The surface this antibody covers on centromere protein S (isoform 3) is mostly helical. One helix presents basic side chains, then a histidine and a tyrosine, then a glutamate. A short loop leads from it to a second helix with a lysine near its start.

Target sequence: MEEEAETEEQQRFSYQQRLKAAVHYTVGCLCEEVALDKEMQFSKQTIAAISELTFRQCENFAKDLEMFASICRKRQE

Starting antibody Fv: VH: QVQLVQSGAEVKKPGASVKVSCKASGYTIGYYDHNWMRQAPGQGLEWMGWIEIEEGEITYADKFQGRVTFTLDTSISTAYMELSRLRSDDTAVYYCARMKGFQNILEYWGQGTLVTVSS VL: DVVMTQSPLSLPVTLGQPASISCRSSQSLLDSYGLLRLHWYLQKPGQSPQLLIYLASNRYSGVPDRFSGSGSGTDFTLKISRVEAEDVGVYYCMQAVQTPFTFGQGTKLEIK

A model of the two together, with the target as the first chain:
């Protein structure tokens, strides 16, 4: 047990970083597939914008699901 | 299947030039940034510069500015690096690599080209 | 230029034991989207470098889960939970936040 354990804050930050990186990488791959299929190019700025919007929408959706779950629990009481 | 195949080893004298080719297959070469690196014998990796897909912008590392030229021939799916006024300390293995543009990740590398500059 | 410093430069390891490689940058590698532009490459003997970890902590396709990356800002670590013979080679960290892109000096991992 000599390995330094990450704090809870460091673990949360690392997890968010991995999720964001995975979304950006995946969106980049999808854009490349679409570009090949449609014989077009996406600019780096466009891919970045799509990736950021995708990540933010996934975050917002998760927050909305948590809110709905909380409301449903209160009403069933 | 993405692949980068580089030209064969070269032996040059000081003052000469060398042009290394990097032939791409499995993708459209003009849709990706291409980078050049080198590695002197027993030493680490050194970035020489890149060609970016947006407006064909080229950046050379300052150390090579004025001696190196990158070109891209999309008709034969080949990238080129030409280094002039060679010196003995330019002896190295030269690599091309395809970069995943936005994230600047060197995802696929050529096999390397040994350039030996002997006095 | 962003200076990348690796330690150790030589890392002899017993098969099956863990290994840890440190990489430090002279400035933050956090980009404007909040991504850490630090990548790890492995160069096996006689081969070209191959991508191992991208964006500090994400394993590239086909990379075994015994490899992990972590870090923040300027301090990064690559860990191998159990070293295997195929892990022999030189490990490089690379910053990709600004040109000229720069590599650490390399860490040579050997089986002792």
């Amino acid at each position: 047990m000599e390995e330094e354990a990450e704090t809870e804050e460091q673990q949360r930050f690392s997890y968010q970083q991995r999720l964001k990186a995975a979304v950006h990488y995946t969106v980049g791959c999808l854009c490349e597939e679409v570009a090949l299929d449609k014989e077009m190019q996406f600019s780096k700025q466009t891919i970045a914008a799509i990736s950021e919007l995708t990540f933010r929408q996934c975050e917002n959706f998760a927050k909305d699901l948590e809110m709905f779950a909380s409301i449903c629990r209160k009403r069933q009481e | 299947q993405v692949q980068l195949v580089q030209s064969g080893a070269e032996v040059k004298k000081p003052g000469a030039s060398v042009k290394v080719s990097c032939k791409a297959s499995g993708y459209t070469i003009g849709y990706y940034d291409h980078n050049w690196m080198r590695q002197a014998p027993g030493q680490g990796l050194e970035w020489m510069g890149w060609i970016e897909i947006e407006e064909g912008e080229i950046t050379y590392a300052d150390k090579f500015q004025g001696r190196v030229t990158f070109t891209l021939d999309t008709s034969i799916s080949t990238a080129y690096m030409e280094l002039s006024r060679l010196r003995s300390d330019d002896t190295a293995v030269y690599y091309c690599a395809r970069m995943k543009g936005f994230q600047n990740i060197l995802e696929y590398w050529g096999q390397g080209t040994l350039v030996t500059v002997s006095s | 230029d962003v200076v990348m410093t690796q330690s150790p430069l030589s890392l002899p390891v017993t098969l099956g034991q863990p290994a840890s490689i440190s990489c430090r940058s002279s400035q933050s590698l956090l980009d404007s989207y909040g991504l850490l532009r630090l990548h790890w490459y492995l160069q096996k003997p006689g081969q070209s470098p191959q991508l191992l970890i991208y964006l500090a902590s994400n394993r590239y396709s086909g990379v075994p889960d015994r490899f992990s990356g972590s870090g923040s800002g300027t301090d990064f670590t690559l860990k191998i939970s159990r070293v295997e013979a195929e892990d022999v080679g030189v490990y490089y960290c690379m910053q990709a936040v600004q040109t000229p892109f720069t590599f650490g000096q390399g860490t040579k991992l050997e089986i002792k």

Binder residues are marked HC (heavy chain) or LC (light chain), and unmarked residues belong to the target. Numbering runs sequentially along each chain, not by an antibody scheme. Every structure and change in binding here is computed rather than measured. Each round is compared with the parent, the best design so far.

The first change to the binder is HC E52K, and the predicted outcome is a decline in binding. HC Glu52, in CDR-H2, forms a salt bridge with Lys44, whereas the new lysine cannot be placed reliably. Trading an attraction for a repulsion is the likely cause. The starting design remains the parent.

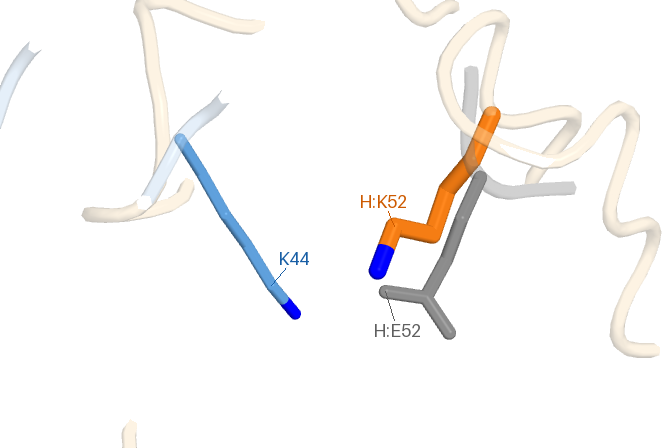
HC E52K beside Lys44, with the old side chain gray, the new one orange and the target blue. These views use one predicted model apiece and draw its polar contacts as dashes; the text goes by what most predictions agree on, which may be fewer bonds.

With HC Y31R, affinity will probably increase. In CDR-H1, the tyrosine rests against Leu36. Arginine keeps that contact, lies along Gln41 and hydrogen-bonds to the Met40 backbone. A long side chain tipped with donors plausibly suits a loop, where backbone carbonyls are often free. This variant becomes the parent.

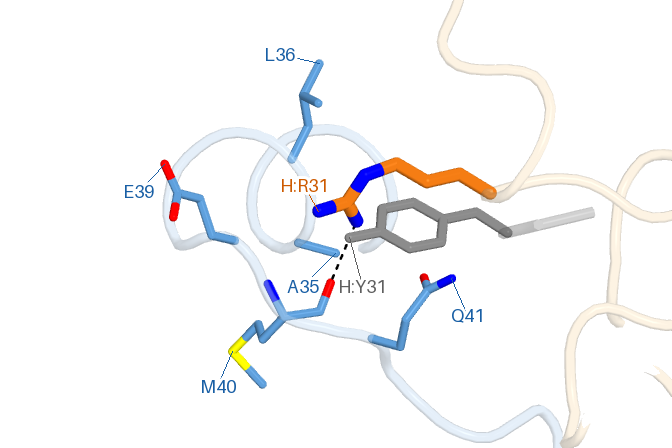
HC Y31R with Leu36, Met40 and Gln41.

The mutant HC G101D is predicted to be affinity-neutral. The CDR-H3 glycine only grazes Glu32 and Lys44. Aspartate puts a negative charge near Glu32, apparently at little net cost, and is not kept.

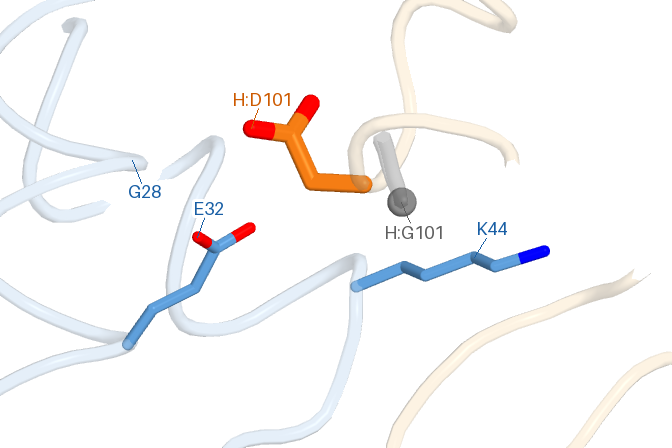
HC G101D with Gly28, Glu32 and Lys44.

Computed against the parent, HC E54R is negative for binding. The CDR-H2 glutamate hydrogen-bonds to the Lys44 backbone. Arginine instead bonds to the Phe42 backbone and leans on Gln41 and Phe42, while HC Glu55 meets Lys44. These new contacts may not repay the loss of an acid near that lysine, and the glutamate stays.

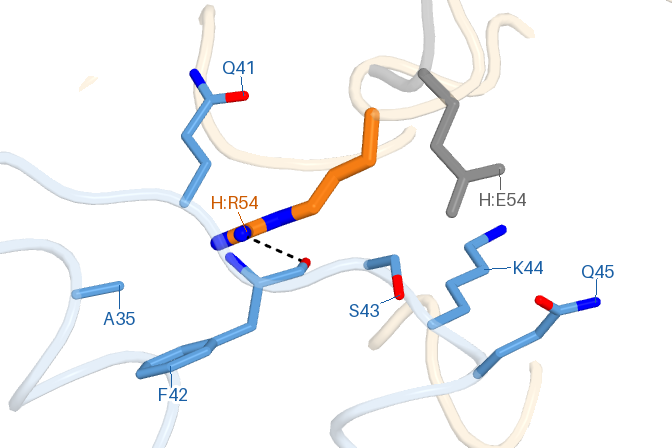
HC E54R with Gln41, Phe42 and Lys44.

Here HC R31Y, HC E52D and HC G101K together sharply lower predicted binding. The parent holds the target loop through HC Arg31 and Lys44 through HC Glu52, but none of the new residues has a dependable modelled position. The contacts cannot assign blame, and the set is dropped.

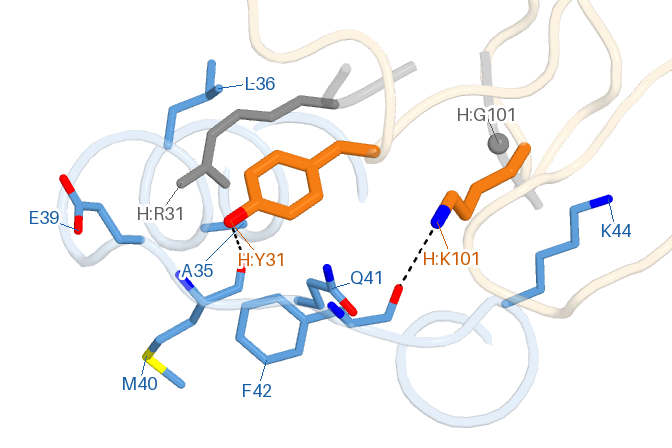
HC R31Y and HC G101K with Leu36, Met40, Gln41 and Lys44.

The next substitution is LC Y60T, and the prediction is essentially no change. The CDR-L2 tyrosine only brushes Tyr25, and threonine makes no lasting contact, suggesting a peripheral position. The LC Gly34 backbone gains a hydrogen bond to Gln17, but the parent stands.

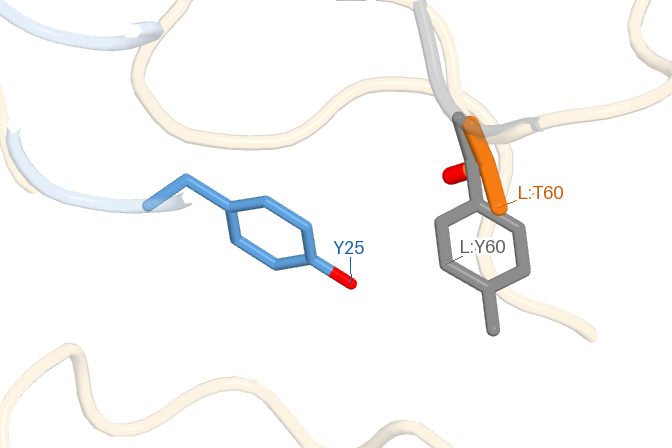
LC Y60T with Tyr25.

With HC E52D, HC E57K and LC Y33N, affinity is expected to increase. The shorter HC Asp52 preserves the Lys44 salt bridge, and HC position 57 has no stable contact before or after. In CDR-L1, LC Asn33 retains the backbone hydrogen bond to Lys20 and the contact with His24, but gives up Ala48 and Glu52. The LC Gly34 backbone gains a bond to Gln17. No substitution can be credited alone, and all three pass into the new parent.

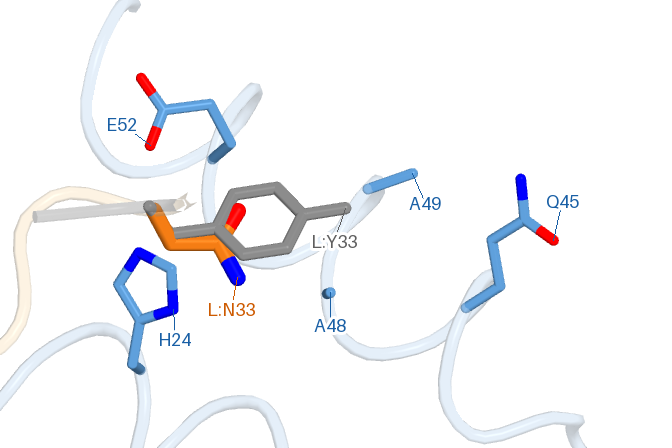
LC Y33N with His24, Ala48 and Glu52.

The mutant HC R31N is classed as affinity-reducing in the prediction. In this parent, HC Arg31 hydrogen-bonds to Gln41 and the backbones of Ala35 and Met40, and lies against Leu36. Asparagine engages only Gln41, probably because it lacks the reach. Arginine stays.

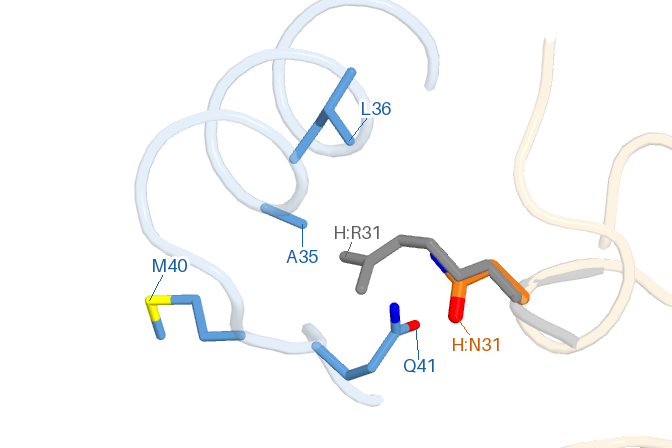
HC R31N with Ala35, Leu36, Met40 and Gln41.

Compared with the parent, HC Q103I computes as positive for binding. This CDR-H3 glutamine skims His24 and Tyr25, and isoleucine skims only Tyr25, so its own contacts do not explain the gain. Elsewhere, HC Phe102 gains Tyr25 and LC Asn33 gains Glu52, while HC Glu107 loses its hydrogen bond to Tyr25 and LC Leu35 leaves Ala21. The benefit may be indirect, and the substitution is carried forward.

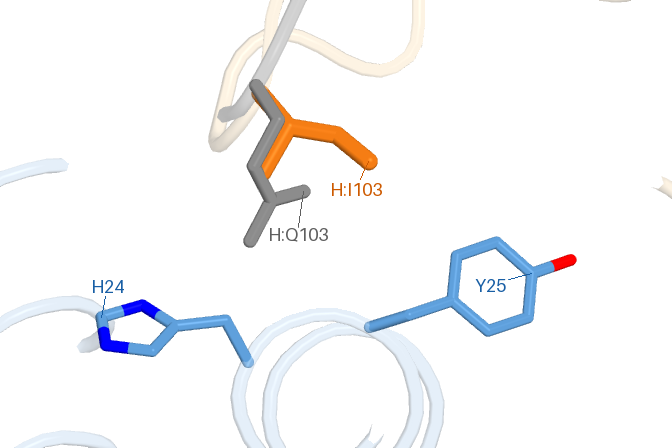
HC Q103I with His24 and Tyr25.

Here HC R31L, HC D33E and LC Y60W greatly lower modelled binding. Leucine cannot make the arginine's side-chain hydrogen bonds and hardly reaches the loop. HC Glu33 preserves the aspartate's salt bridge to Lys44, and LC Trp60 settles against Tyr25, but HC Tyr32 loses Glu32 and LC Asn33 loses Lys20 and His24. Given HC R31N, removing the arginine probably contributes. The parent is unchanged.

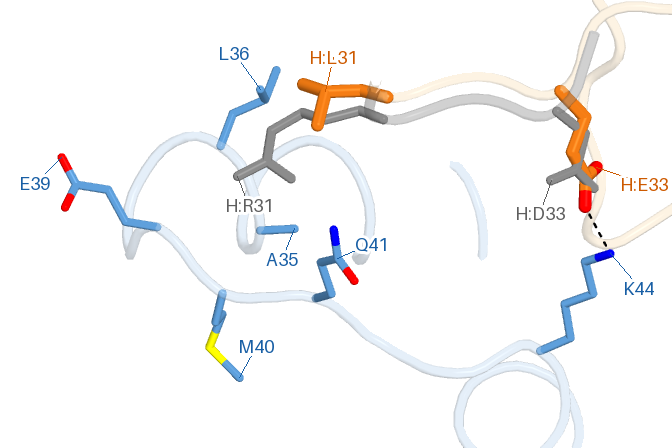
HC R31L and HC D33E with Leu36, Gln41 and Lys44.

The binder next receives HC G101R, LC G34M and LC S57I, and the predicted outcome is a steep decline. HC Arg101 presses a positive charge against Lys44, and neighbouring HC Phe102 shifts from Tyr25, Gly28 and Glu32 to His24 and Lys44. The backbone bond at LC position 34 moves from Gln17 to Lys20, while LC Ile57 touches Gln17 as well as Arg18. Repulsion and a disturbed CDR-H3 are plausible causes, though neither is isolated. None of the three is kept.

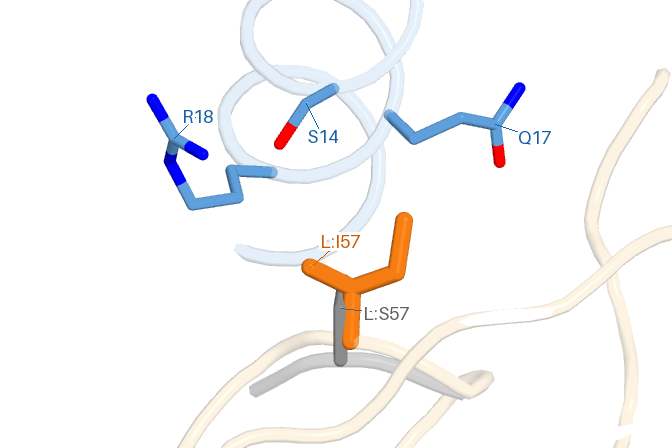
LC S57I with Ser14, Gln17 and Arg18.

With HC F102R, affinity will probably decrease. The phenylalanine lies across Tyr25, Gly28, Glu32 and Ile47. Arginine keeps Ile47 but otherwise moves to Lys44, Ala48 and His24, hydrogen-bonding to the histidine. A flat ring seems better suited to the space over Gly28, which has no side chain. Contacts gained elsewhere with Tyr25 and Ala21 do not compensate, so phenylalanine stays.

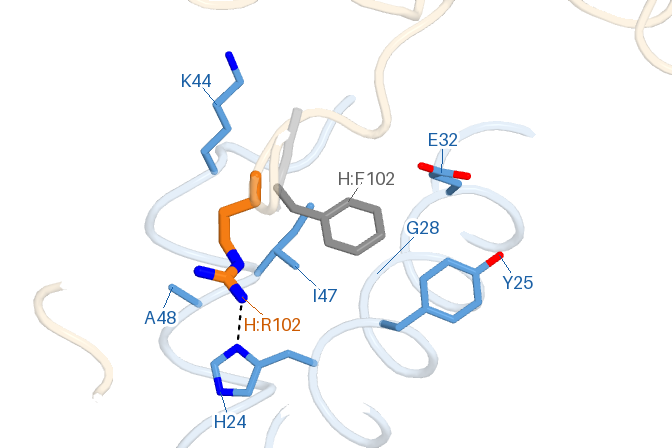
HC F102R with His24, Tyr25, Gly28, Glu32 and Ile47.

The mutant HC K100R comes out affinity-neutral in the prediction. Both CDR-H3 side chains form a salt bridge with Glu32, though arginine rests on Cys29 where lysine rests on Tyr25. The preserved charge pair may explain the tie, and the parent keeps lysine.

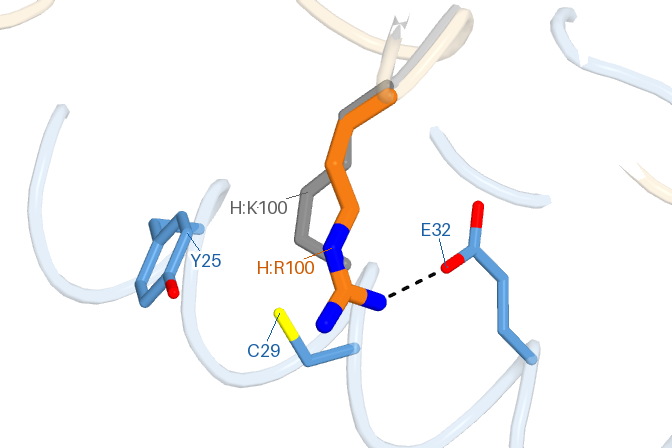
HC K100R with Tyr25, Cys29 and Glu32.

Computed against the parent, HC R31L, HC D52L and LC S57E are strongly negative for binding. The leucines forfeit the hydrogen bonds to the loop and the HC Asp52 salt bridge to Lys44. LC Glu57 gains a salt bridge with Arg18 and a hydrogen bond to Ser14, but the heavy-chain losses appear to outweigh them. The set is discarded.

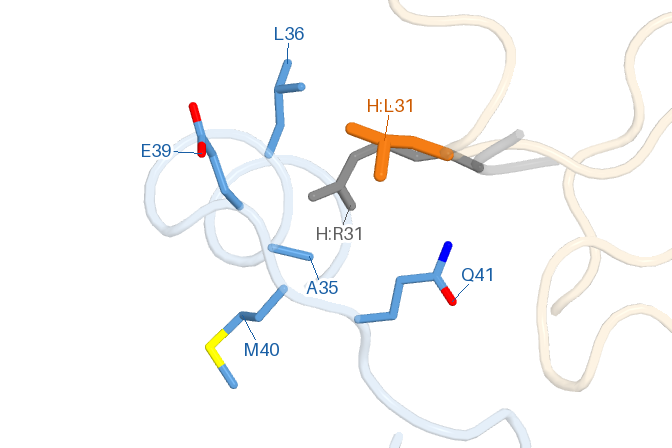
HC R31L with Ala35, Leu36, Met40 and Gln41.

Here HC F102V, LC L36H and LC Y54V lower predicted binding by a wide margin. HC Val102 touches Lys44 and Ile47 but no longer covers Tyr25, Gly28 or Glu32. LC His36 loosens the contact with Gln17, while the framework residue LC Val54 still meets Tyr25. Light-chain hydrogen bonds to Gln17 and Arg18 also disappear. Losing the HC Phe102 ring is probably part of the cost, and the parent stands.

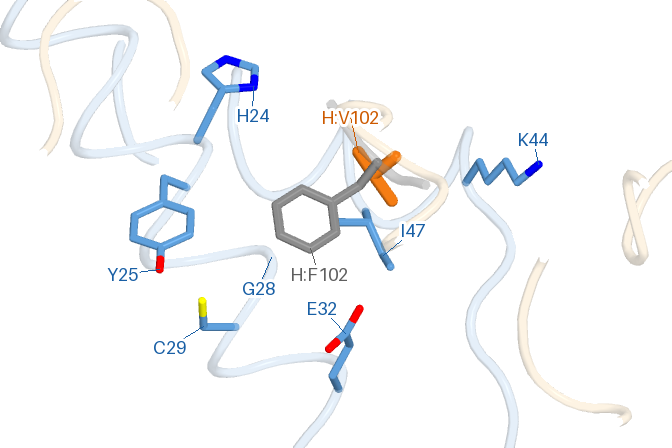
HC F102V with Tyr25, Gly28, Glu32, Lys44 and Ile47.

The substitutions HC Y32N, LC L35Q and LC L55W are made together, and the predicted outcome is a large decline. HC Asn32 hydrogen-bonds to Glu32 instead of resting against it. LC Gln35 leaves Lys20 and His24 for Ala21, LC Trp55 extends from Ala21 to His24, and LC Asn33 loses Lys20, His24 and Glu52. The bulky tryptophan may displace CDR-L1, but the effects cannot be separated. None is retained.

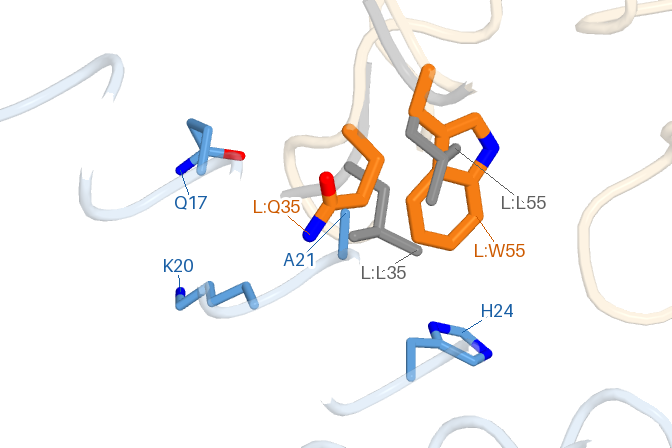
LC L35Q and LC L55W with Lys20, Ala21 and His24.

With LC L36I, affinity will probably stay put. Both isomers sit against Gln17, which suggests that either shape fits, although LC Asn58 stops resting on Arg18. Leucine remains.

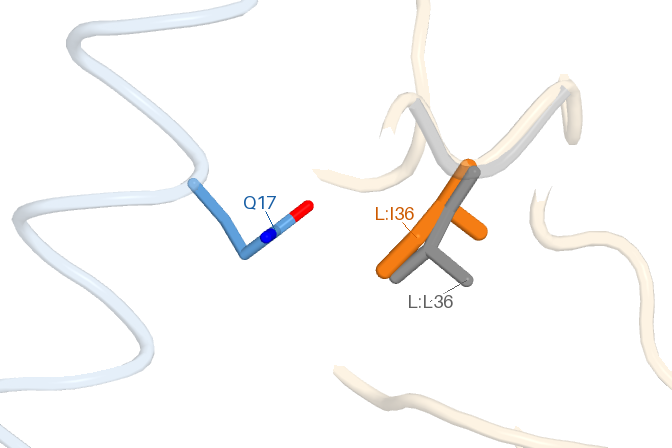
LC L36I with Gln17.

The best design overall carries HC Y31R, HC E52D, HC E57K, HC Q103I and LC Y33N. It is predicted to bind far better than the start, with moderate confidence in the modelled interface.

Final sequence: VH: QVQLVQSGAEVKKPGASVKVSCKASGYTIGRYDHNWMRQAPGQGLEWMGWIDIEEGKITYADKFQGRVTFTLDTSISTAYMELSRLRSDDTAVYYCARMKGFINILEYWGQGTLVTVSS VL: DVVMTQSPLSLPVTLGQPASISCRSSQSLLDSNGLLRLHWYLQKPGQSPQLLIYLASNRYSGVPDRFSGSGSGTDFTLKISRVEAEDVGVYYCMQAVQTPFTFGQGTKLEIK

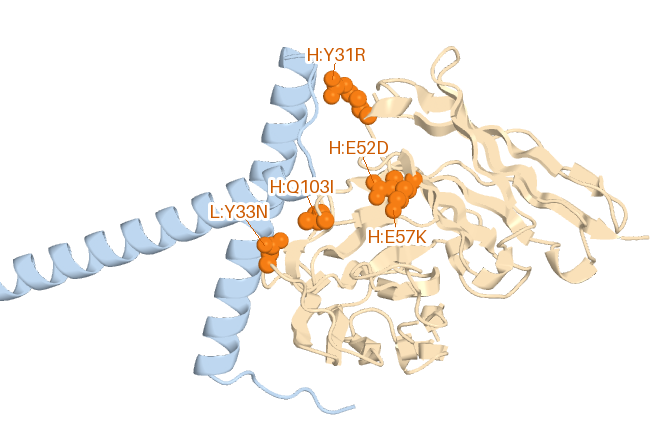
The final complex, with the target pale blue, the binder pale orange and the side chains that differ from the start as orange spheres.

Against this target, the predictions favor a long hydrogen-bond donor at HC position 31, where arginine reaches Ala35, Met40 and Gln41. They favor acids around Lys44, supplied by HC Asp33, HC Asp52 and HC Glu54, and accept either lysine or arginine at HC position 100 opposite Glu32. They prefer phenylalanine at HC position 102, over Tyr25, Gly28 and Ile47, with isoleucine rather than glutamine next to it.

In the favored design, the light chain covers the helix from Gln17 to Tyr25, using backbone hydrogen bonds from LC Asn33 and LC Gly34 and packing from LC Leu35, LC Leu36, LC Tyr54 and LC Leu55. Preferences there are less certain, because most of those substitutions come in groups.

The predictions argue against replacing the acids near Lys44 with bases, shortening HC Arg31 or removing the HC Phe102 ring, even when the variant gains contacts elsewhere.